# Designing a nanobody against a DUF2922 domain-containing protein

The target is a DUF2922 domain-containing protein from Thermoanaerobacteraceae.

Target sequence: MAVQLQMNFKNKLGSNFRINVDNALETLTDDQVKTAMETIISKNIFDTSGGELVEAVSASLVSTTEKEFAVK

Starting nanobody, numbered sequentially along the chain: QVQLQESGGGLVQAGGSLRLSCAASGTFSIALYEGWYRQAPGKERELVAGIHVDGRINYADSVKGRFTISRDNAKNTVYLQMNSLKPEDTAVYYCAVLGIPLSSPGDVYDYWGQGTQVTVSS

Backbone model:
């Protein structure tokens, strides 16, 4: 089952900006994710329409499952 | 300890193609940026191409349309396909990763390969 890491930020103008990482490790720790988000901010490596990223808001691992129904 | 090793450099005539490979000896918990850089004699090292953690790709203006960066996750390898090579592409090419290792949560490091020479003759 594939999981996605979703990292939510605020940019300089106060708008939300989400960075999604596909095929993330299910074993990620709080410290690893916190370090990634702080590094993204401090290195200013993403451009947004509302300016640089300035605040880490939240992060989640998200997975999706499907159930296929027999309809034939 | 993750190590990066470039391969695929060499001598090629103008108009030719080369494919560089960057193999990593281990995995990162998160690879924030993976890139190819180059340095010609007497010049500063410059970014050629990179992949952001979300998969967004950027290229230096001088290589757009000619170079393609890609990743093979199964082989833990990043590639740089270089087409329509010009003498001004002559440089040592380095791969680099800004990454958080599995073994040191809370730390981030810049990992660099040793470089591979690309020489484009006219």
């Amino acid at each position: 089952m594939a999981v996605q890491l979703q990292m939510n930020f605020k940019n300089k103008l106060g708008s939300n900006f989400r960075i999604n990482v596909d095929n993330a490790l299910e074993t990620l720790t709080d410290d690893q994710v916190k370090t990634a988000m702080e590094t993204i901010i401090s290195k200013n490596i993403f451009d947004t329409s509302g300016g640089e990223l300035v605040e880490a808001v939240s992060a989640s691992l998200v997975s999706t499952t499907e159930k296929e129904f027999a309809v034939k | 300890q993750v190590q990066l090793q470039e391969s695929g450099g060499g001598l090629v005539q103008a108009g030719g193609s080369l494919r560089l490979s960057c193999a990593a000896s281990g995995t990162f918990s998160i690879a924030l940026y993976e890139g190819w850089y180059r340095q010609a004699p007497g010049k500063e090292r410059e970014l050629v191409a990179g992949i952001h953690v979300d998969g967004r790709i950027n290229y230096a203006d001088s290589v757009k349309g000619r170079f393609t960066i890609s990743r093979d996750n199964a082989k833990n390898t990043v590639y740089l396909q270089m087409n329509s090579l010009k003498p001004e592409d002559t440089a040592v090419y380095y791969c680099a990763v800004l990454g958080i290792p599995l073994s040191s949560p809370g730390d981030v490091y810049d990992y660099w390969g040793q470089g591979t020479q690309v020489t484009v003759s006219s």

Every structure and outcome here is a computed prediction, and none rests on a binding measurement.

## Step 1

What does P105G+G106S do in the binder's CDR3?

It is predicted to be advantageous and becomes the parent. P105 rested against target Q32, whereas G105 makes a backbone hydrogen bond to it. S106 keeps the backbone bond to target T35 and adds contact with D31 and Q32. Small residues may fit this polar helix surface well, though neither mutation is tested alone.

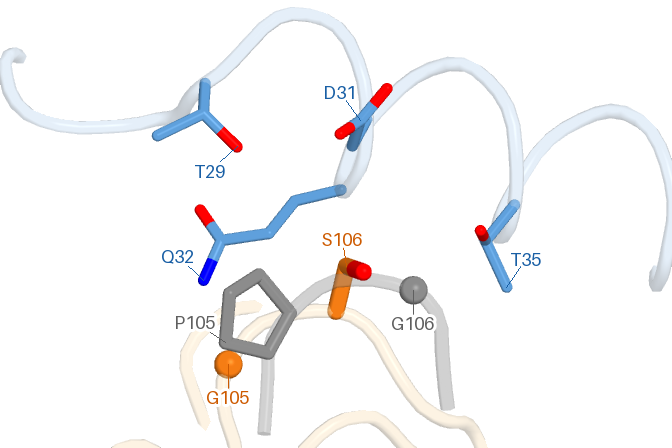
P105G+G106S beside target D31, Q32 and T35, with old side chains gray, new ones orange and target residues blue. Throughout, dashed lines are the polar contacts of just the one model drawn; the description keeps to bonds found in a majority of the models.

## Step 2

How does CDR3 respond to S106F+V108I?

A large loss is predicted. In the parent, S106 lies against target D31, Q32 and T35, and V108 against T35 and T39. The variant cannot be placed reliably, perhaps because the larger side chains crowd the helix.

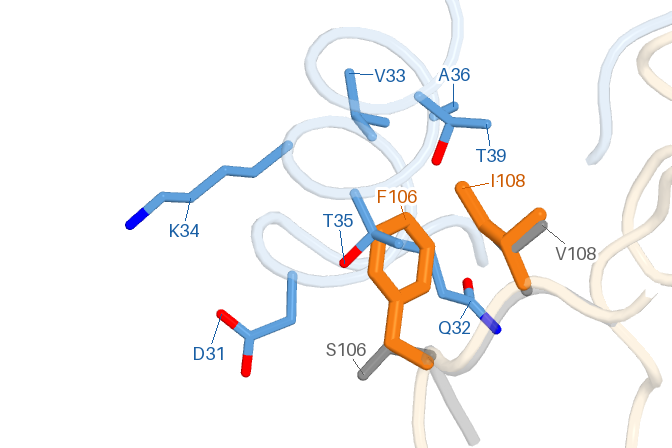
S106F+V108I overlaid on the parent's pose, near target D31, Q32, T35 and T39.

## Step 3

What follows from S29Y+V53I+V108T, one mutation in each CDR?

The trio is predicted to be severely damaging. Previously S29 hydrogen-bonded to target Q32, V53 met V21 and F46, and V108 met T35 and T39. With no dependable pose, the added bulk at 29 and 53 and the new hydroxyl at 108 cannot be judged separately.

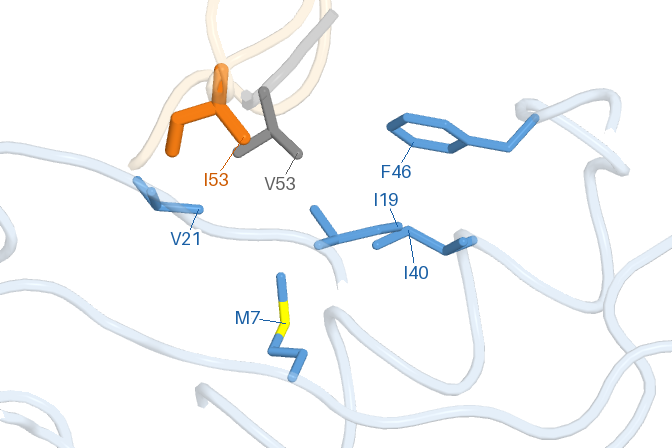
V53I overlaid on the parent's pose, near target M7, V21 and F46.

## Step 4

How does D54M+I100V+V108G fare across CDR2 and CDR3?

The prediction is a large loss. M54 adds target N20 to the aspartate's I19 and F46 contacts, and V100 adds A36 to Q32 and T35. G108, lacking a side chain, leaves T35 and T39, and the S29 and G105 hydrogen bonds to target Q32 disappear. These losses may outweigh the new contacts.

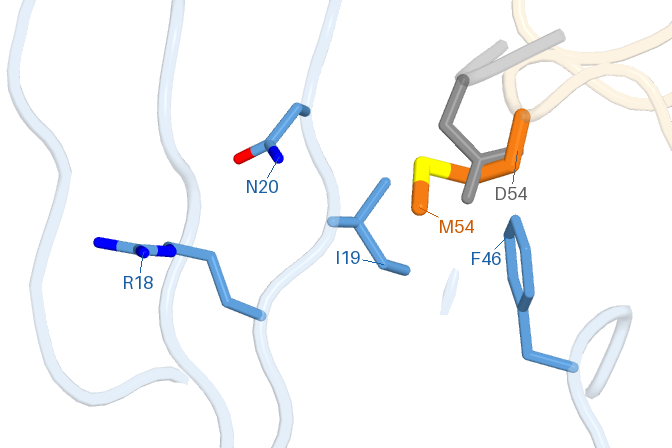
D54M beside target I19, N20 and F46.

## Step 5

What is the effect of H52K+V53I in CDR2?

This pair brings a predicted gain and is carried forward. K52 keeps the histidine's contacts with target I45 and F46 and adds a hydrogen bond to the I45 backbone. I53, one carbon larger than valine, reaches target M7 as well as V21 and F46. Either the bond or fuller hydrophobic packing could be responsible.

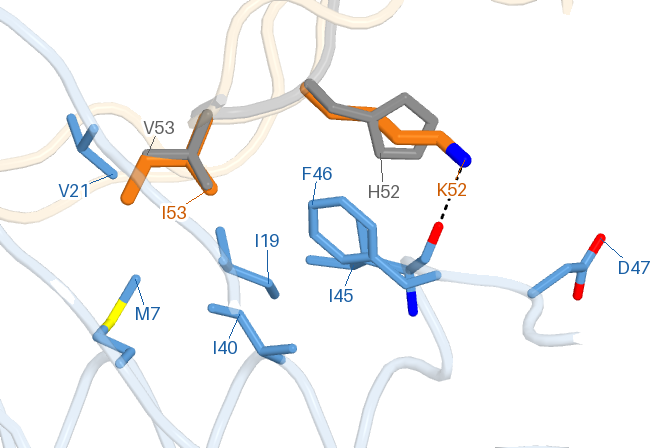
H52K+V53I beside target M7, V21, I45 and F46.

## Step 6

What comes of S29V+S103D+Y109D in CDR1 and CDR3?

The set is predicted to be tolerated, without displacing the parent. V29 settles against target L25, which serine only grazed, while V108 loses target T39. Positions 103 and 109 make no lasting contact before or after, which may be why they accept a charge.

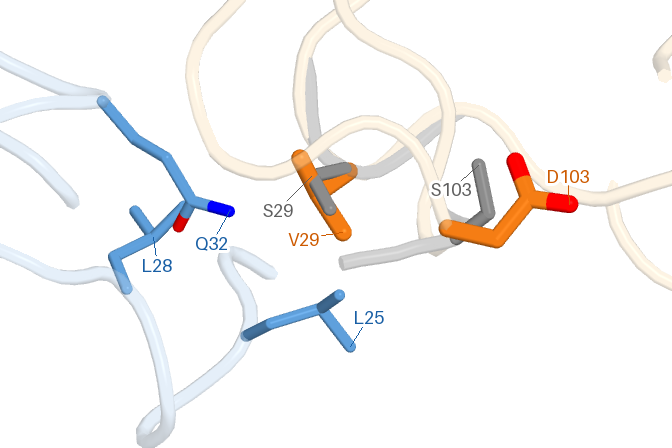
S29V+S103D with target L25, L28 and Q32.

## Step 7

How does L32E in CDR1 fare with V108Y in CDR3?

Together they give a large predicted loss. The parent's L32 sits on target A36, T39 and I40, and V108 on T35 and T39. No reliable pose emerges. A charge on that largely nonpolar patch is a plausible cause, as is the tyrosine's bulk.

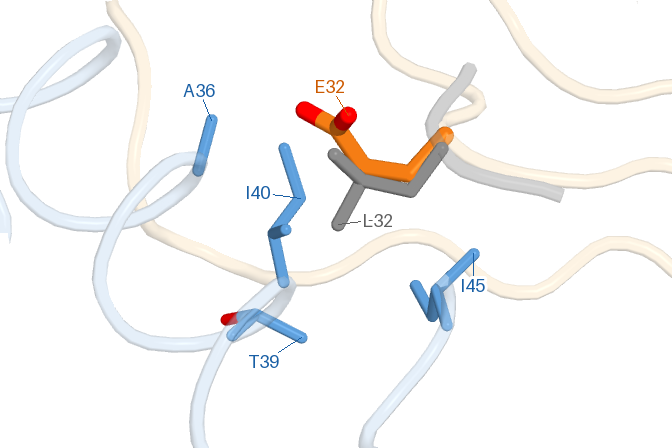
L32E overlaid on the parent's pose, near target A36, T39 and I40.

## Step 8

What happens to CDR3 with S106G+Y109P?

The result is predicted to be highly damaging. G106 loses target D31 and Q32 and only brushes T35, without the backbone bond. G105 also loses its bond to target Q32. Position 109 still makes no steady contact, but proline restricts the backbone and might distort the loop.

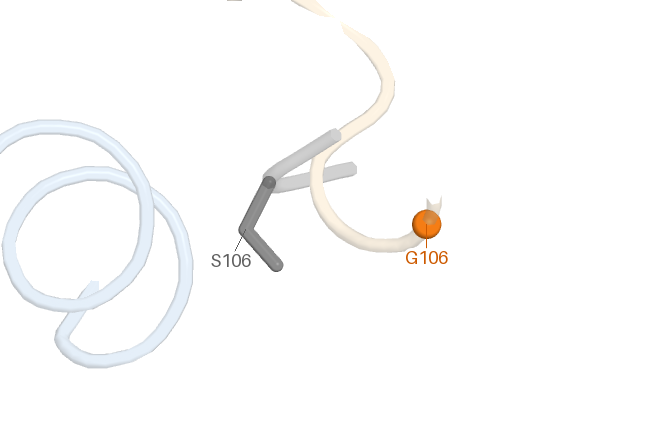
S106G with the parent overlaid on the variant's pose, where no target residue is near enough to draw.

## Step 9

Where does I30Y+R56Q+V108H, spanning all three CDRs, lead?

It leads to a large predicted loss. Y30 keeps target L28 but trades Q32 and A36 for V21 and a hydrogen bond to the L25 backbone. Position 56 stays marginal. H108 leaves target T35 and T39, and the G105 bond to Q32 goes, suggesting a loosened CDR3.

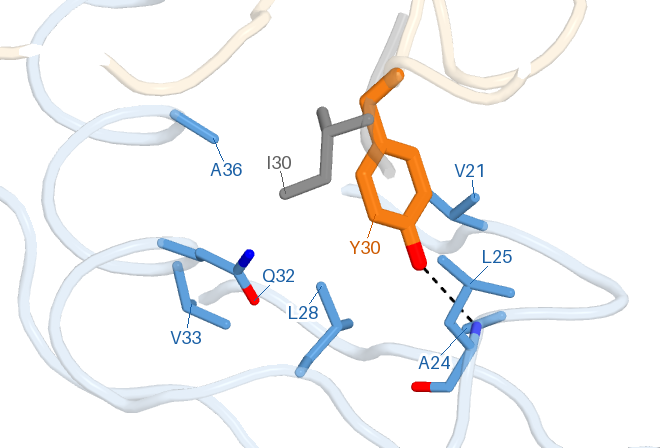
I30Y beside target V21, L25, L28 and A36.

## Step 10

What does D54E+S106W do in CDR2 and CDR3?

A steep loss is predicted. The parent's D54 touches target I19 and F46, while S106 sits against the helix at D31, Q32 and T35. The variant has no trustworthy pose. Tryptophan may be too large, like phenylalanine in step 2, but the longer glutamate could also matter.

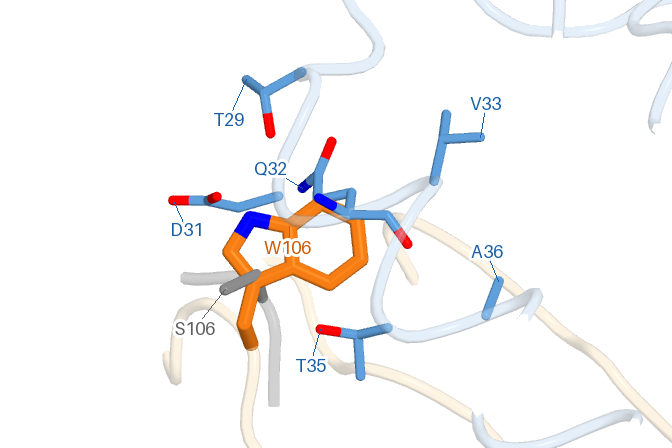
S106W overlaid on the parent's pose, near target D31, Q32 and T35.

## Step 11

How does S29A in CDR1 combine with L102P in CDR3?

Both together are predicted to be tolerated, and the parent stays. A29, like serine, only skims target L25, L28 and Q32. P102 gives up the leucine's faint contact with target L25. Both positions appear peripheral.

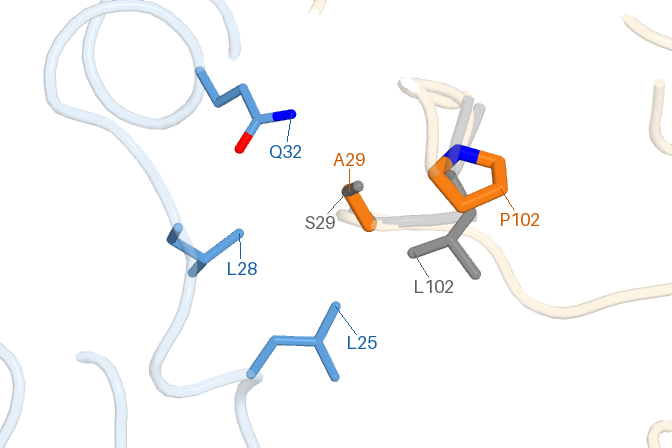
S29A+L102P with target L25, L28 and Q32.

## Step 12

What results from I53V+S106G, restoring two starting residues in CDR2 and CDR3?

The predicted effect is neutral, so the parent is kept. V53 loses target M7 but holds V21 and F46. G106 loses target D31 and Q32 yet retains the backbone bond to T35, although G105 loses its bond to Q32. Since glycine is acceptable here, Y109P becomes the likelier cause of the loss in step 8.

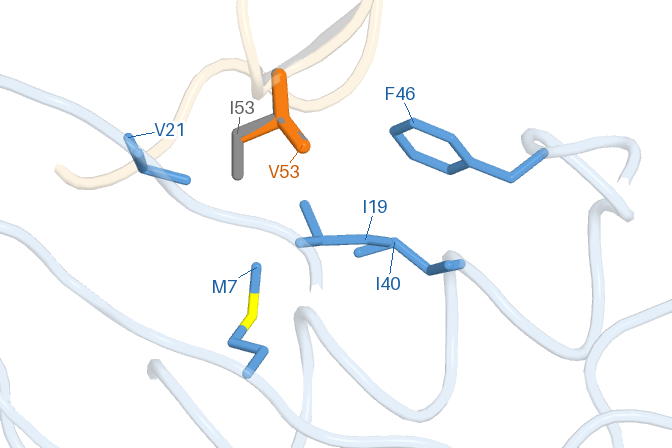
I53V beside target M7, V21 and F46.

## Step 13

What does I30M+R56Y change in CDR1 and CDR2?

Little changes: the pair is predicted to be tolerated and is not adopted. M30, still hydrophobic, keeps target L28 and A36 but drops Q32. Y56 makes no stable contact where arginine only grazed target F17 and F46, so little seems to be at stake there.

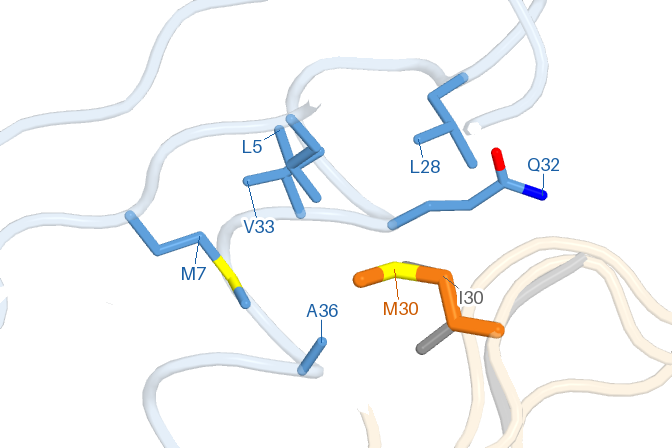
I30M beside target L28, Q32 and A36.

## Step 14

How does the binder take L32S+S106Q+V108S in CDR1 and CDR3?

These are predicted to be strongly damaging, and no convincing pose remains. In the parent, all three positions lie along the target helix, between D31 and I40. The serines remove nonpolar surface and glutamine adds length at 106, any of which could upset the fit.

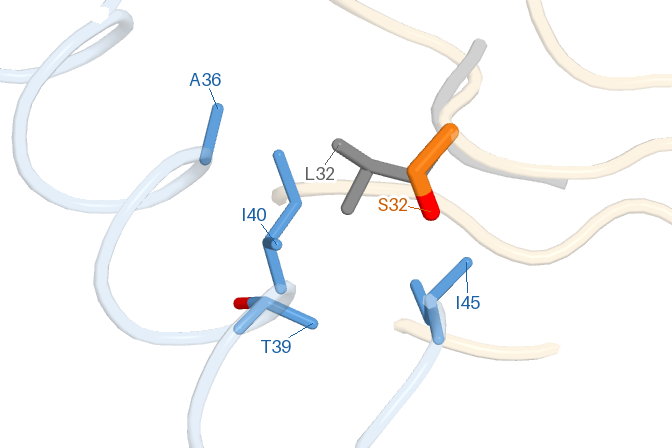
L32S overlaid on the parent's pose, near target A36, T39 and I40.

## Step 15

What is the outcome of D54E+I100R in CDR2 and CDR3?

The outcome is a large predicted loss. D54 had met target I19 and F46, and I100 had met Q32, but the variant's placement is uncertain. Arginine brings length and charge to the helix face. D54E also featured in step 10, so it is suspect too.

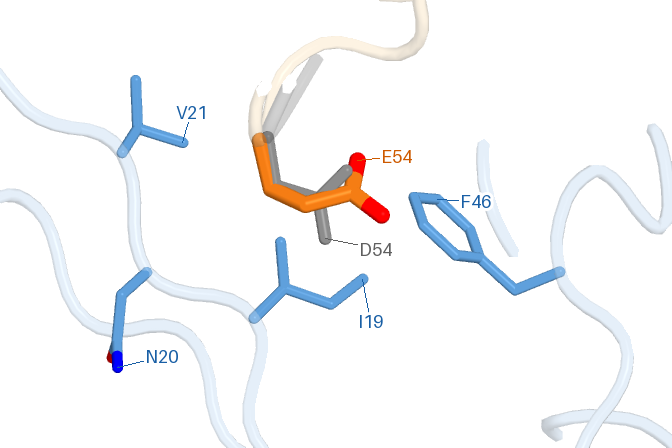
D54E beside target I19, N20 and F46.

## Step 16

How does CDR1 respond to I30V+L32I?

The pair is predicted to be tolerated, leaving the parent in place. The shorter V30 loses target Q32 and barely reaches L28 and A36. I32 keeps target A36 and T39 but loses I40, which binder I53 now touches. Neighbours may compensate when the replacements stay aliphatic.

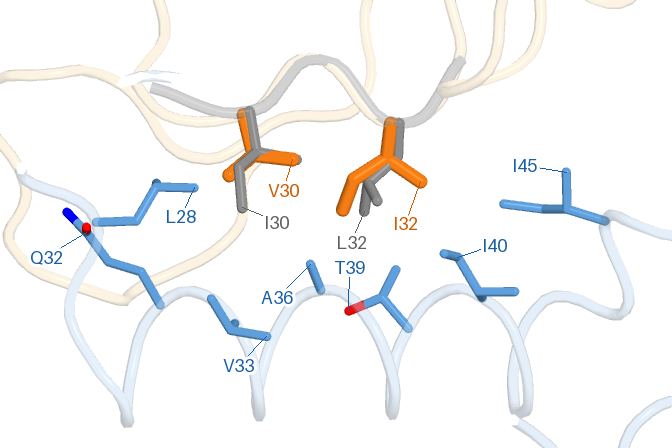
I30V+L32I beside target L28, A36, T39 and I40.

## Step 17

What does I30L+Y33F+R56S do in CDR1 and CDR2?

It yields a predicted gain and becomes the parent. L30 keeps target L28 but drops Q32 and A36. F33, like tyrosine, only brushes target I45, and S56 only brushes F46. Binder L32 loses target I40, D54 loses I19, and K52 loses its bond to I45. The contacts do not explain this gain.

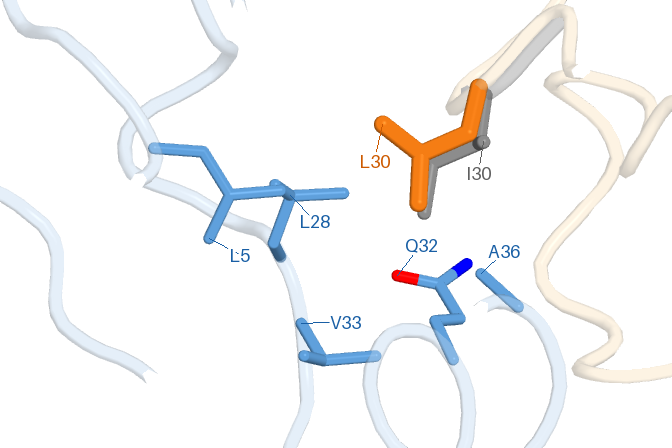
I30L beside target L28, Q32 and A36.

## What the predictions favor

The best design combines steps 1, 5 and 17. It shows a large predicted gain over the start, with a confidently modelled interface.

Final sequence: QVQLQESGGGLVQAGGSLRLSCAASGTFSLALFEGWYRQAPGKERELVAGIKIDGSINYADSVKGRFTISRDNAKNTVYLQMNSLKPEDTAVYYCAVLGIPLSSGSDVYDYWGQGTQVTVSS

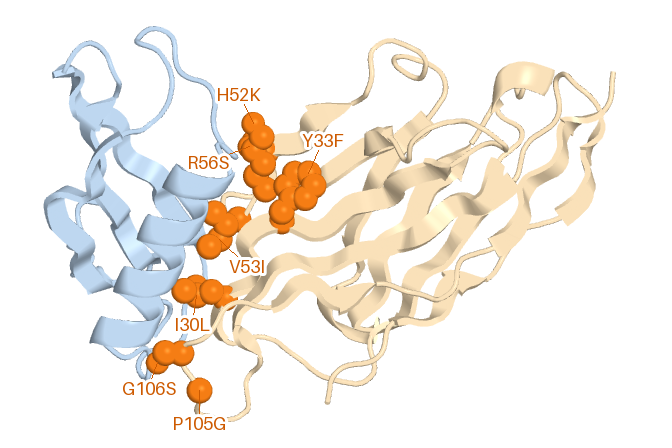
The whole final complex, with the target pale blue, the binder pale orange and side chains that differ from the start as orange spheres.

Along the target helix, the predictions favor small binder residues at 105 and 106, whose backbones bond to target Q32 and T35. They also favor aliphatic side chains: binder L30 on target L28, L32 on A36 and T39, I100 on Q32, and V108 on T35 and T39.

Around target F46, they favor lysine at binder position 52, isoleucine or valine at 53, and aspartate at 54. Binder positions 56, 102 and 103 appear more forgiving.

Best avoided are large residues at binder position 106, polar or charged ones at 32, arginine at 100, proline at 109, and replacements of D54 or V108. Each appears only in designs with large predicted losses, but always alongside other mutations, so individual blame remains an inference.